# Editing a nanobody against the Sinorhizobium fredii protein y4oT

An arginine, with a long side chain for packing and a charged tip for hydrogen bonding, stands on a helix of y4oT, an uncharacterized protein from Sinorhizobium fredii. It belongs to a site of helices, strands and loops, approached here by a nanobody.

Target sequence: MHSPSTLPSIPIVTDLAALPGDHLQSVTLCCPSCEGLGGSAYDSLVLLPIHDANERLLSELRKGVLSESQVFAGVFALDPFRRHVDILKALETAGCHRVVNFPSVTAIDGEMRASLEDFGYGVTAEMNLLRTAIAKGFSTLAVVDSFGMAQEAVAIGVSGLIAARHANDAMLAEFSELAHETSLGLFRLPDAVGGT

Starting nanobody: EVQLVESGGGVVQPGGSLRLSCAASGFTLSKYTSYWYRQAAGIERELIASISNSGYTYYVKSVKGRFTISRDNSENTMYLQMNSLRAEDTGLYYCATIPNPGIFGRPEQHWGQGTLVTVSS

Predicted starting complex, target first:
């Protein structure tokens, strides 16, 4: 049992055919590598190297994205095969100028997370992706799991924040205050991958 | 007319300091996130520091602790204080503003012309 969240969730779709009917008036996160992931651990499971997450994303978006749609491309920033600039160029070619750092290391905690951060394989890489996207004219959403990360996202100029699933009530209050102070949108990751 | 004009570049020895200025006209600087970028010869332009409309700051690792970004809203001017300069800091320094577009918008970028910083050893 848990208390209802007051933050709107951002729907996750695994393909463009599953976009909700109001997708021109509301935001959606496109994550094709989320296909088949169920339950409360999709955000952790999507990090497993089962398939090439960014190739799945680019393959789906090559079907075309309407310029008016509010579809945010979920980009895995720790891609071992592609530079961020090349991913962003492919998104532009597909008509998508909206990006979010998801899959995200914010699903990892503890000493493993601390080690990733110490070696530059974590939040720093995700912030580098978003900074590069902003410089190239993208609208960005940042998945964040700490006040420091949220402040950095604000400082680099993101368009809105997404609270990671494990953010507790105190952290959500901090994000809400920051978003209000800076006039940014604030969402949360959904409890499960939605859509068809 | 929206303009950003950088000044304060010059030649300095390693370990020295410079203060760059970015004067804005035609808009209110504090409504936007403002950026300093640098471009060394043969390298793409890189972000080195930013300050949000609310005053939150970001620095890349290579300049953190040495450089300080600031804004004087009454003068509509942004600054970059550069201390402990190194040869690697040599380059053309640009200021930029990128309005926060909101979720439904797309950023509109404004760039200055650049000011040259040379750290000679």
């Amino acid at each position: 049992m848990h208390s209802p969240s007051t933050l709107p969730s951002i729907p996750i779709v695994t393909d463009l055919a599953a976009l909700p009917g109001d997708h021109l008036q509301s935001v959606t996160l496109c994550c094709p590598s989320c296909e088949g992931l169920g339950g409360s651990a999709y955000d952790s499971l999507v990090l497993l190297p089962i398939h090439d997450a960014n190739e799945r994303l680019l393959s789906e978006l090559r079907k075309g994205v309407l310029s008016e749609s509010q579809v945010f491309a979920g980009v895995f920033a720790l891609d071992p095969f592609r530079r961020h600039v090349d991913i962003l160029k492919a998104l532009e070619t597909a008509g998508c100028h909206r990006v979010v750092n998801f899959p995200s290391v914010t699903a990892i905690d503890g000493e493993m997370r601390a080690s990733l951060e110490d070696f530059g394989y974590g939040v720093t890489a995700e912030m580098n992706l978003l900074r590069t996207a902003i410089a190239k004219g993208f609208s960005t959403l940042a998945v964040v799991d700490s006040f420091g990360m949220a402040q950095e996202a604000v400082a680099i100029g993101v368009s809105g924040l997404i609270a990671a699933r494990h953010a507790n009530d105190a952290m959500l209050a901090e994000f809400s205050e920051l978003a209000h102070e800076t006039s940014l949108g604030l969402f949360r990751l959904p409890d499960a991958v939605g859509g068809t | 007319e929206v303009q950003l004009v950088e000044s304060g570049g010059g030649v300095v020895q390693p370990g020295g300091s410079l203060r760059l200025s970015c004067a804005a006209s035609g808009f209110t600087l504090s409504k936007y996130t403002s950026y300093w970028y640098r471009q060394a010869a043969g390298i793409e332009r890189e972000l080195i520091a930013s300050i949000s409309n609310s005053g939150y700051t970001y620095y890349v690792k290579s300049v953190k602790g040495r450089f300080t970004i600031s804004r004087d809203n009454s003068e509509n001017t942004m600054y970059l204080q550069m201390n402990s300069l190194r040869a690697e800091d040599t380059g053309l320094y640009y200021c930029a503003t990128i309005p926060n577009p909101g979720i439904f918008g797309r950023p509109e970028q404004h760039w200055g012309q650049g000011t040259l910083v040379t750290v000679s050893s």

All structures and outcomes here are computed predictions, not measurements. Numbering is sequential along each chain, with no antibody scheme. At the start, the binder's CDR1 and CDR2 loops lie around target Val154 to Gly157, with CDR2 reaching the arginine, Arg131. CDR3 extends from target Ile134 to Phe72 and Phe187.

1. Once Asn100Ile is introduced in CDR3, the binder is predicted to bind far more loosely. Asn100 only grazes target Val158, Ser159 and Leu184, and the mutant cannot be placed reliably. Such faint contacts do not explain the loss. The starting design stays.

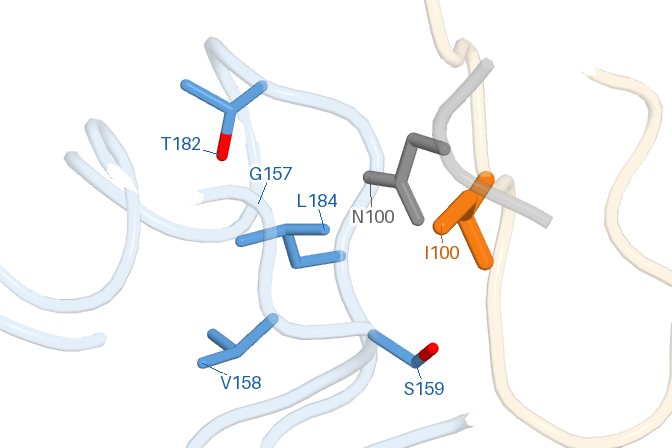
Asn100Ile, with the old side chain gray, the new one orange, and target Gly157, Val158, Ser159, Thr182 and Leu184 blue. Throughout, dashed lines are the polar contacts of just the one model drawn; the description keeps to bonds found in a majority of the models.

2. Following Tyr58Leu in CDR2, the modelled complex is far less stable. Tyr58 hydrogen-bonds to target Arg131 and rests against Arg131, Glu152 and Ile156, whereas the mutant has no dependable pose. A branched leucine probably cannot replace the broad, flat ring. The edit is dropped.

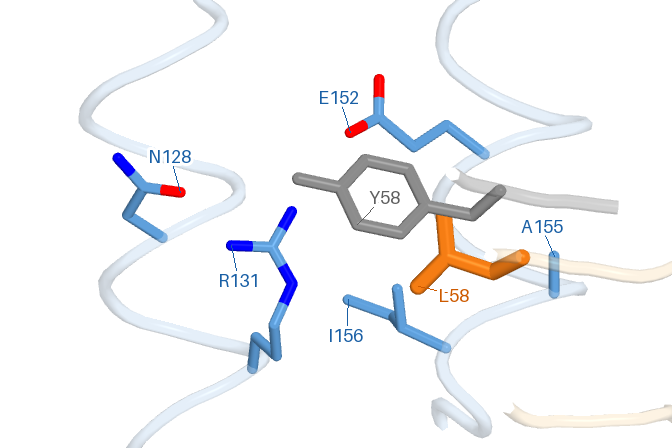
Tyr58Leu beside target Arg131, Glu152 and Ile156.

3. For Asn100Ile with Phe104Leu, both in CDR3, predicted binding is greatly weakened. Phe104 lies against target Gln25, Ser26 and Gln70, but the mutant's placement is too uncertain for comparison. Asn100Ile alone gives a large loss, so little can be inferred about leucine. Neither edit is kept.

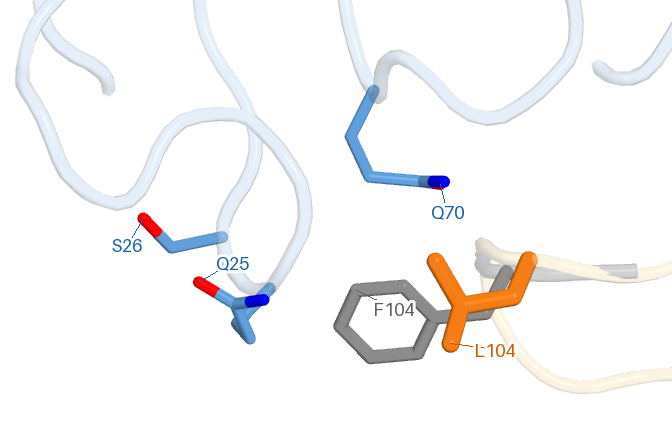
Phe104Leu beside target Gln25, Ser26 and Gln70.

4. Here Ser54Val in CDR2 is examined with Phe104Leu, and predicted binding is enhanced. Val54 packs against target Glu181 and Thr182, which serine only brushes. Leu104 gives up target Gln25 and Ser26, keeps Gln70 and adds a backbone hydrogen bond to Arg98. Either edit could be responsible, and both carry forward.

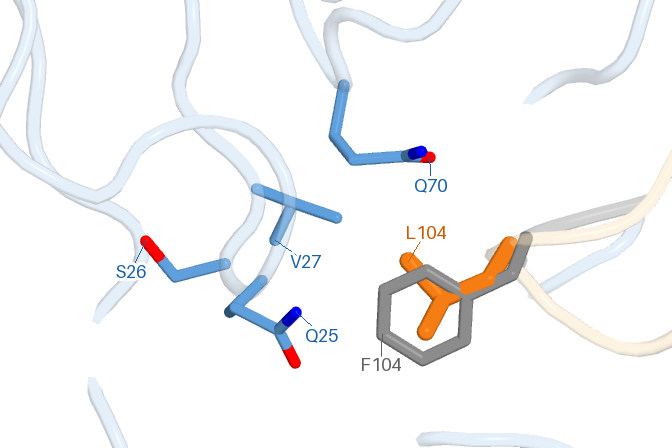
Phe104Leu with target Gln25, Ser26, Val27 and Gln70.

5. Once Asn100Ser and Gly102Val are made in CDR3, the binder is expected to bind more loosely. Ser100 has no steady contact, while Val102 gains a backbone hydrogen bond to target Ser139. Binder Tyr56 loses its bond to target Glu181, and binder Ile103 leaves target Val27 and Leu141. These losses may outweigh new packing elsewhere. Both edits are dropped.

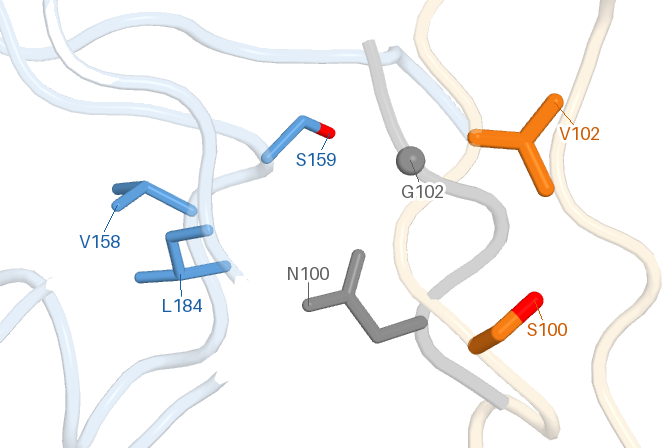
Gly102Val and Asn100Ser near target Val158, Ser159 and Leu184.

6. Following Gln109Met in CDR3, the modelled complex is more stable. Glutamine hydrogen-bonds to the backbone of target Ile134 and Ala135, while methionine packs against Ile134. This helical patch seems to reward a long nonpolar side chain more than a polar amide. Met109 joins the best design so far.

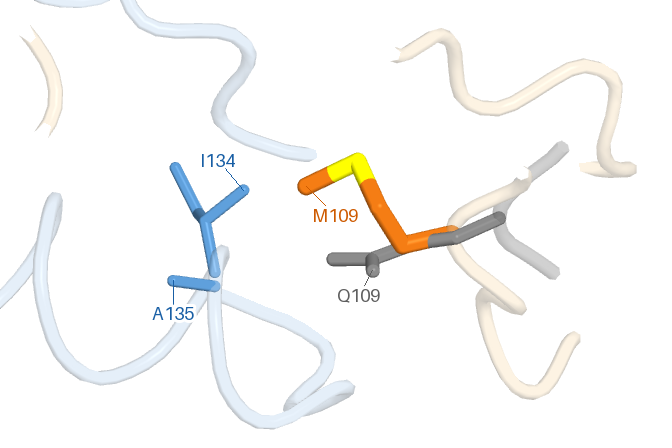
Gln109Met beside target Ile134 and Ala135.

7. For Tyr58Phe with Met109Phe, predicted binding improves on the best design so far. Phe58 loses the hydrogen bond to target Arg131 but retains its packing with Arg131, Glu152 and Ile156, suggesting that the ring matters more than the hydroxyl. Phe109 covers target Ala135 as well as Ile134. Both edits carry forward, their separate contributions unknown.

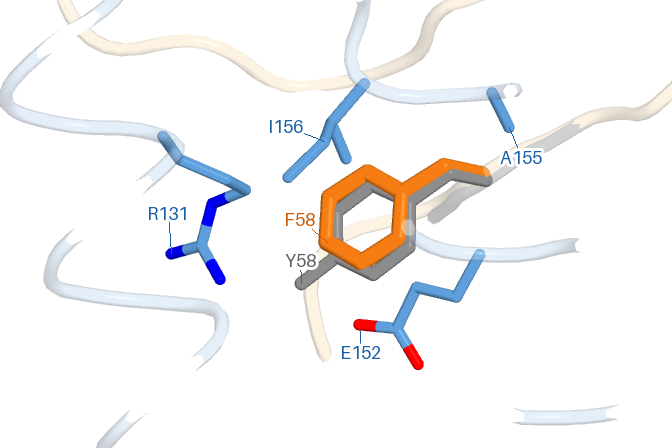
Tyr58Phe beside target Arg131, Glu152, Ala155 and Ile156.

8. Here Thr33Ile in CDR1 is examined with Asn100Ile and Pro101Glu in CDR3, and predicted binding is slightly enhanced. Ile33 packs against target Gly157, which threonine only skims. Ile100 grazes target Thr182 and Ser183, and position 101 has no steady contact before or after. The contacts do not show why Ile100 is tolerated in this setting. All three edits are kept.

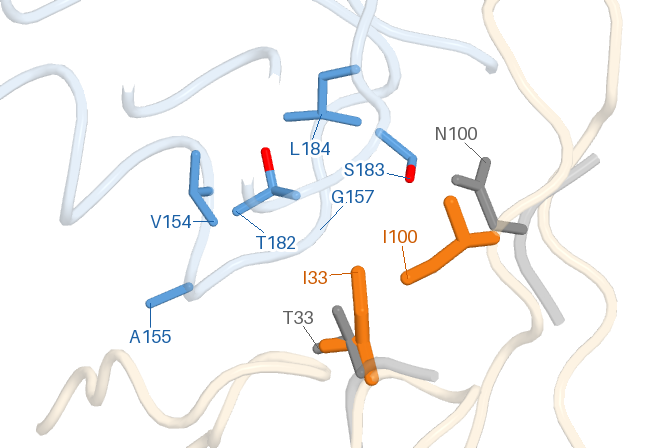
Thr33Ile and Asn100Ile near target Gly157, Thr182 and Ser183.

9. Once Val54Ser and Ile100His are introduced, the binder is predicted to bind more loosely. Ser54 trades packing against target Glu181 for a hydrogen bond to its backbone, and His100 merely brushes target Ser159. Among other shifts, binder Tyr35 and Ser52 lose their packing with target Ile156 and Val154, respectively. The new bond may not repay these losses, and the mutant is set aside.

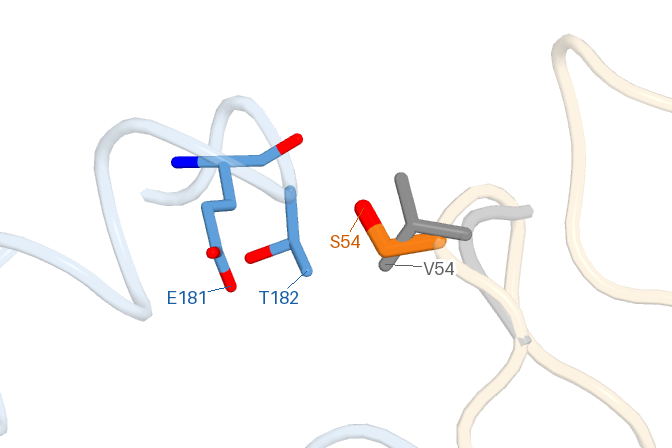
Val54Ser beside target Glu181 and Thr182.

10. Following Leu29Ile in CDR1, with Ile100Thr and Gly105Ser in CDR3, the modelled complex is about equally stable. Neither Ile29 nor Thr100 makes steady contact, and Ser105 loses glycine's backbone hydrogen bond to target Ser139. Gains elsewhere, such as binder Tyr37 against target Ala135, may offset the losses. The best design so far stands.

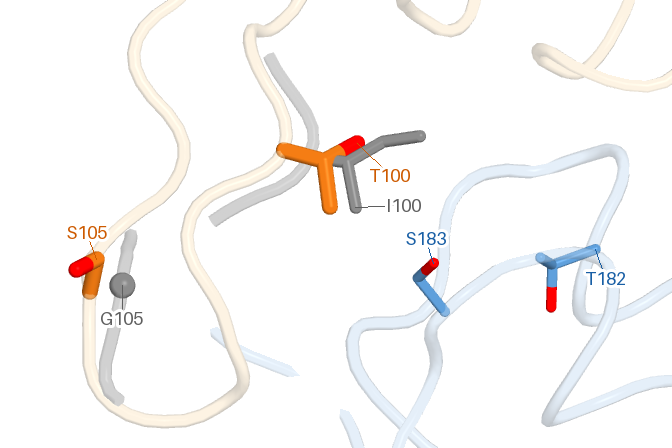
Gly105Ser and Ile100Thr, with target Thr182 and Ser183.

11. For Ser50Trp in CDR2 with Pro107Leu in CDR3, predicted binding is greatly weakened. Ser50 hydrogen-bonds to the backbone of target Ala155, and Pro107 rests on target Gly137 and Phe138. The mutant finds no reliable placement. Tryptophan may crowd a close approach, or losing proline may slacken the loop. Both edits are dropped.

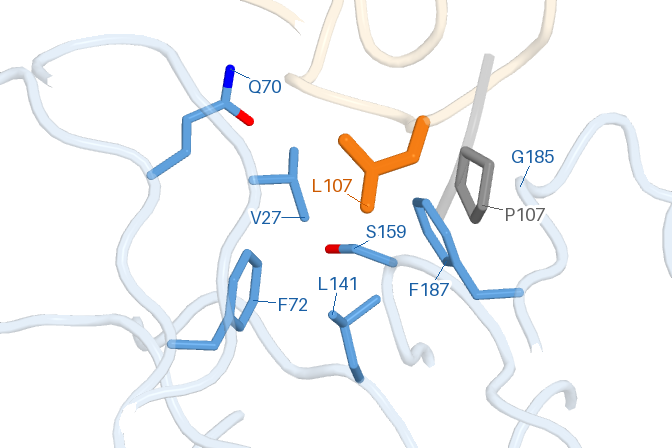
Pro107Leu, with the old binder laid onto the new pose, and target Val27, Phe72, Leu141 and Phe187.

12. Here Pro99Lys in CDR3 is examined, and predicted binding is essentially unaffected. Neither residue touches the target steadily. Other contacts shift in apparent balance: binder Ile100, for example, picks up target Gly157 as binder Ile33 releases it. Pro99 stays.

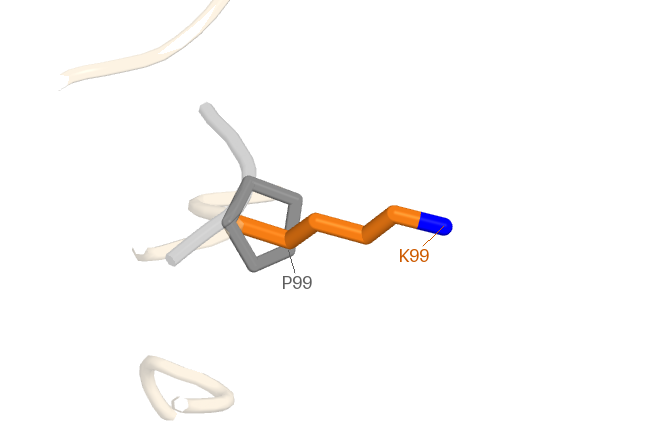
Pro99Lys, with no target residue close enough to be drawn.

13. Once Tyr35Met in CDR1 and Val54Tyr are made, the binder is expected to bind more loosely. Tyr35 packs against target Ile156 and hydrogen-bonds to its backbone, whereas methionine has no hydroxyl and scarcely reaches it. Tyr54 bonds to the backbone of target Glu181 and packs against Glu181 and Thr182. Losing Tyr35 is a plausible cause, though it is not isolated. Neither edit is kept.

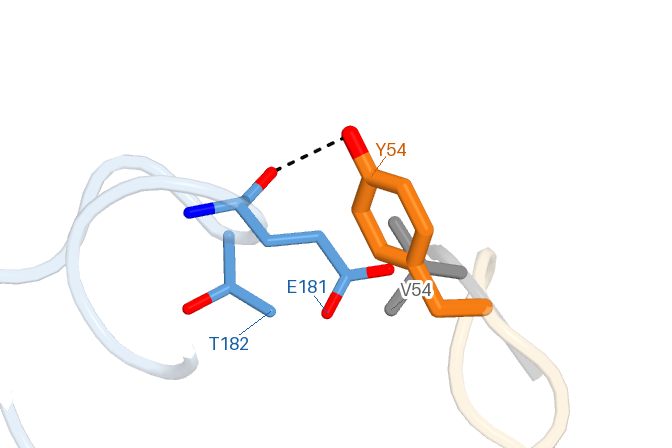
Val54Tyr beside target Glu181 and Thr182.

14. Following Phe109Val, the modelled complex is far less stable. Phenylalanine covers target Ile134 and Ala135, but valine only grazes Ile134. Binder Ile103 and Arg106 also lose hydrogen bonds to target Ser139 and Gly137, respectively. Position 109 apparently needs reach as well as nonpolar character, perhaps to help seat CDR3. Phe109 stays.

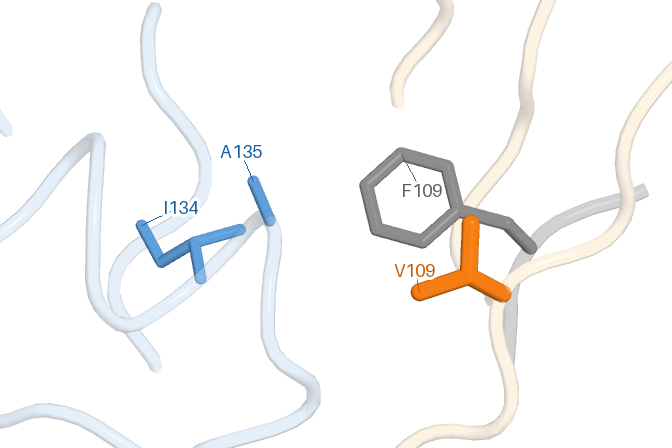
Phe109Val beside target Ile134 and Ala135.

15. For Asn53Tyr and Tyr56Phe in CDR2 with Gly105Tyr, predicted binding is weakened relative to the best design so far. Tyr53 gains hydrogen bonds to the backbone of target Thr182 and Ser183. Phe56 still packs against target Gln151 and Leu178 but cannot hydrogen-bond to Glu181, and Tyr105 loses the backbone bond to target Ser139. Either loss may contribute. The mutant is set aside.

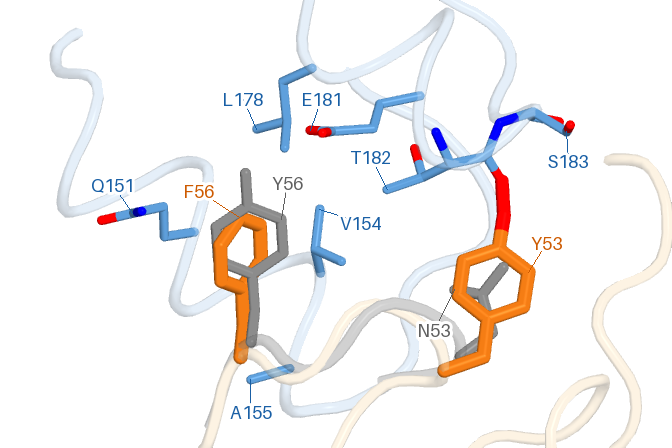
Tyr56Phe and Asn53Tyr near target Gln151, Leu178, Glu181, Thr182 and Ser183.

The best design overall is mutant 8, which has a confidently modelled interface and is predicted to bind far better than the starting nanobody. It carries Thr33Ile, Ser54Val, Tyr58Phe, Asn100Ile, Pro101Glu, Phe104Leu and Gln109Phe.

Final nanobody: EVQLVESGGGVVQPGGSLRLSCAASGFTLSKYISYWYRQAAGIERELIASISNVGYTFYVKSVKGRFTISRDNSENTMYLQMNSLRAEDTGLYYCATIPIEGILGRPEFHWGQGTLVTVSS

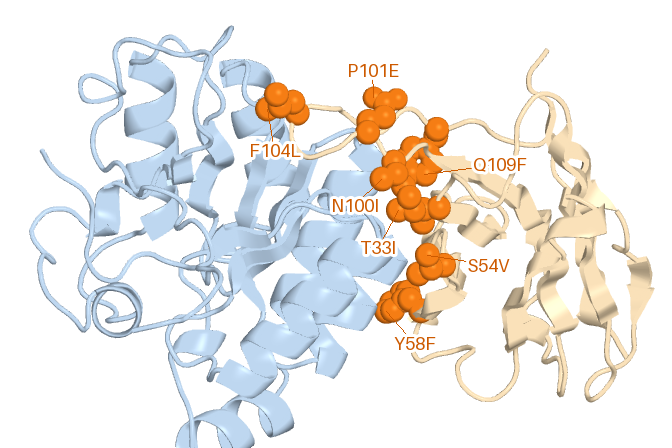
The final complex, with the target pale blue, the binder pale orange and side chains that differ from the start as orange spheres.

Against this target, the predictions favor an aromatic ring at binder position 58, over target Arg131, Glu152 and Ile156, and a large nonpolar side chain at 109, over target Ile134 and Ala135. Leucine at 58 and valine at 109 are the clearest choices to avoid.

On the less direct evidence of combined edits, they favor nonpolar Ile33, Val54 and Leu104 in the binder, and hydroxyls on Tyr35, Ser50 and Tyr56 to bond with target Ile156, Ala155 and Glu181. They also favor keeping binder Gly105 and Pro107 beside target Gly137 to Ser139, and avoiding added bulk at 50, 105 and 107. Binder Ile103, never edited, supplies nonpolar contact with target Phe72, Leu141 and Phe187. Binder positions 29 and 99 appear to matter little, while isoleucine at 100 depends on the edits that accompany it.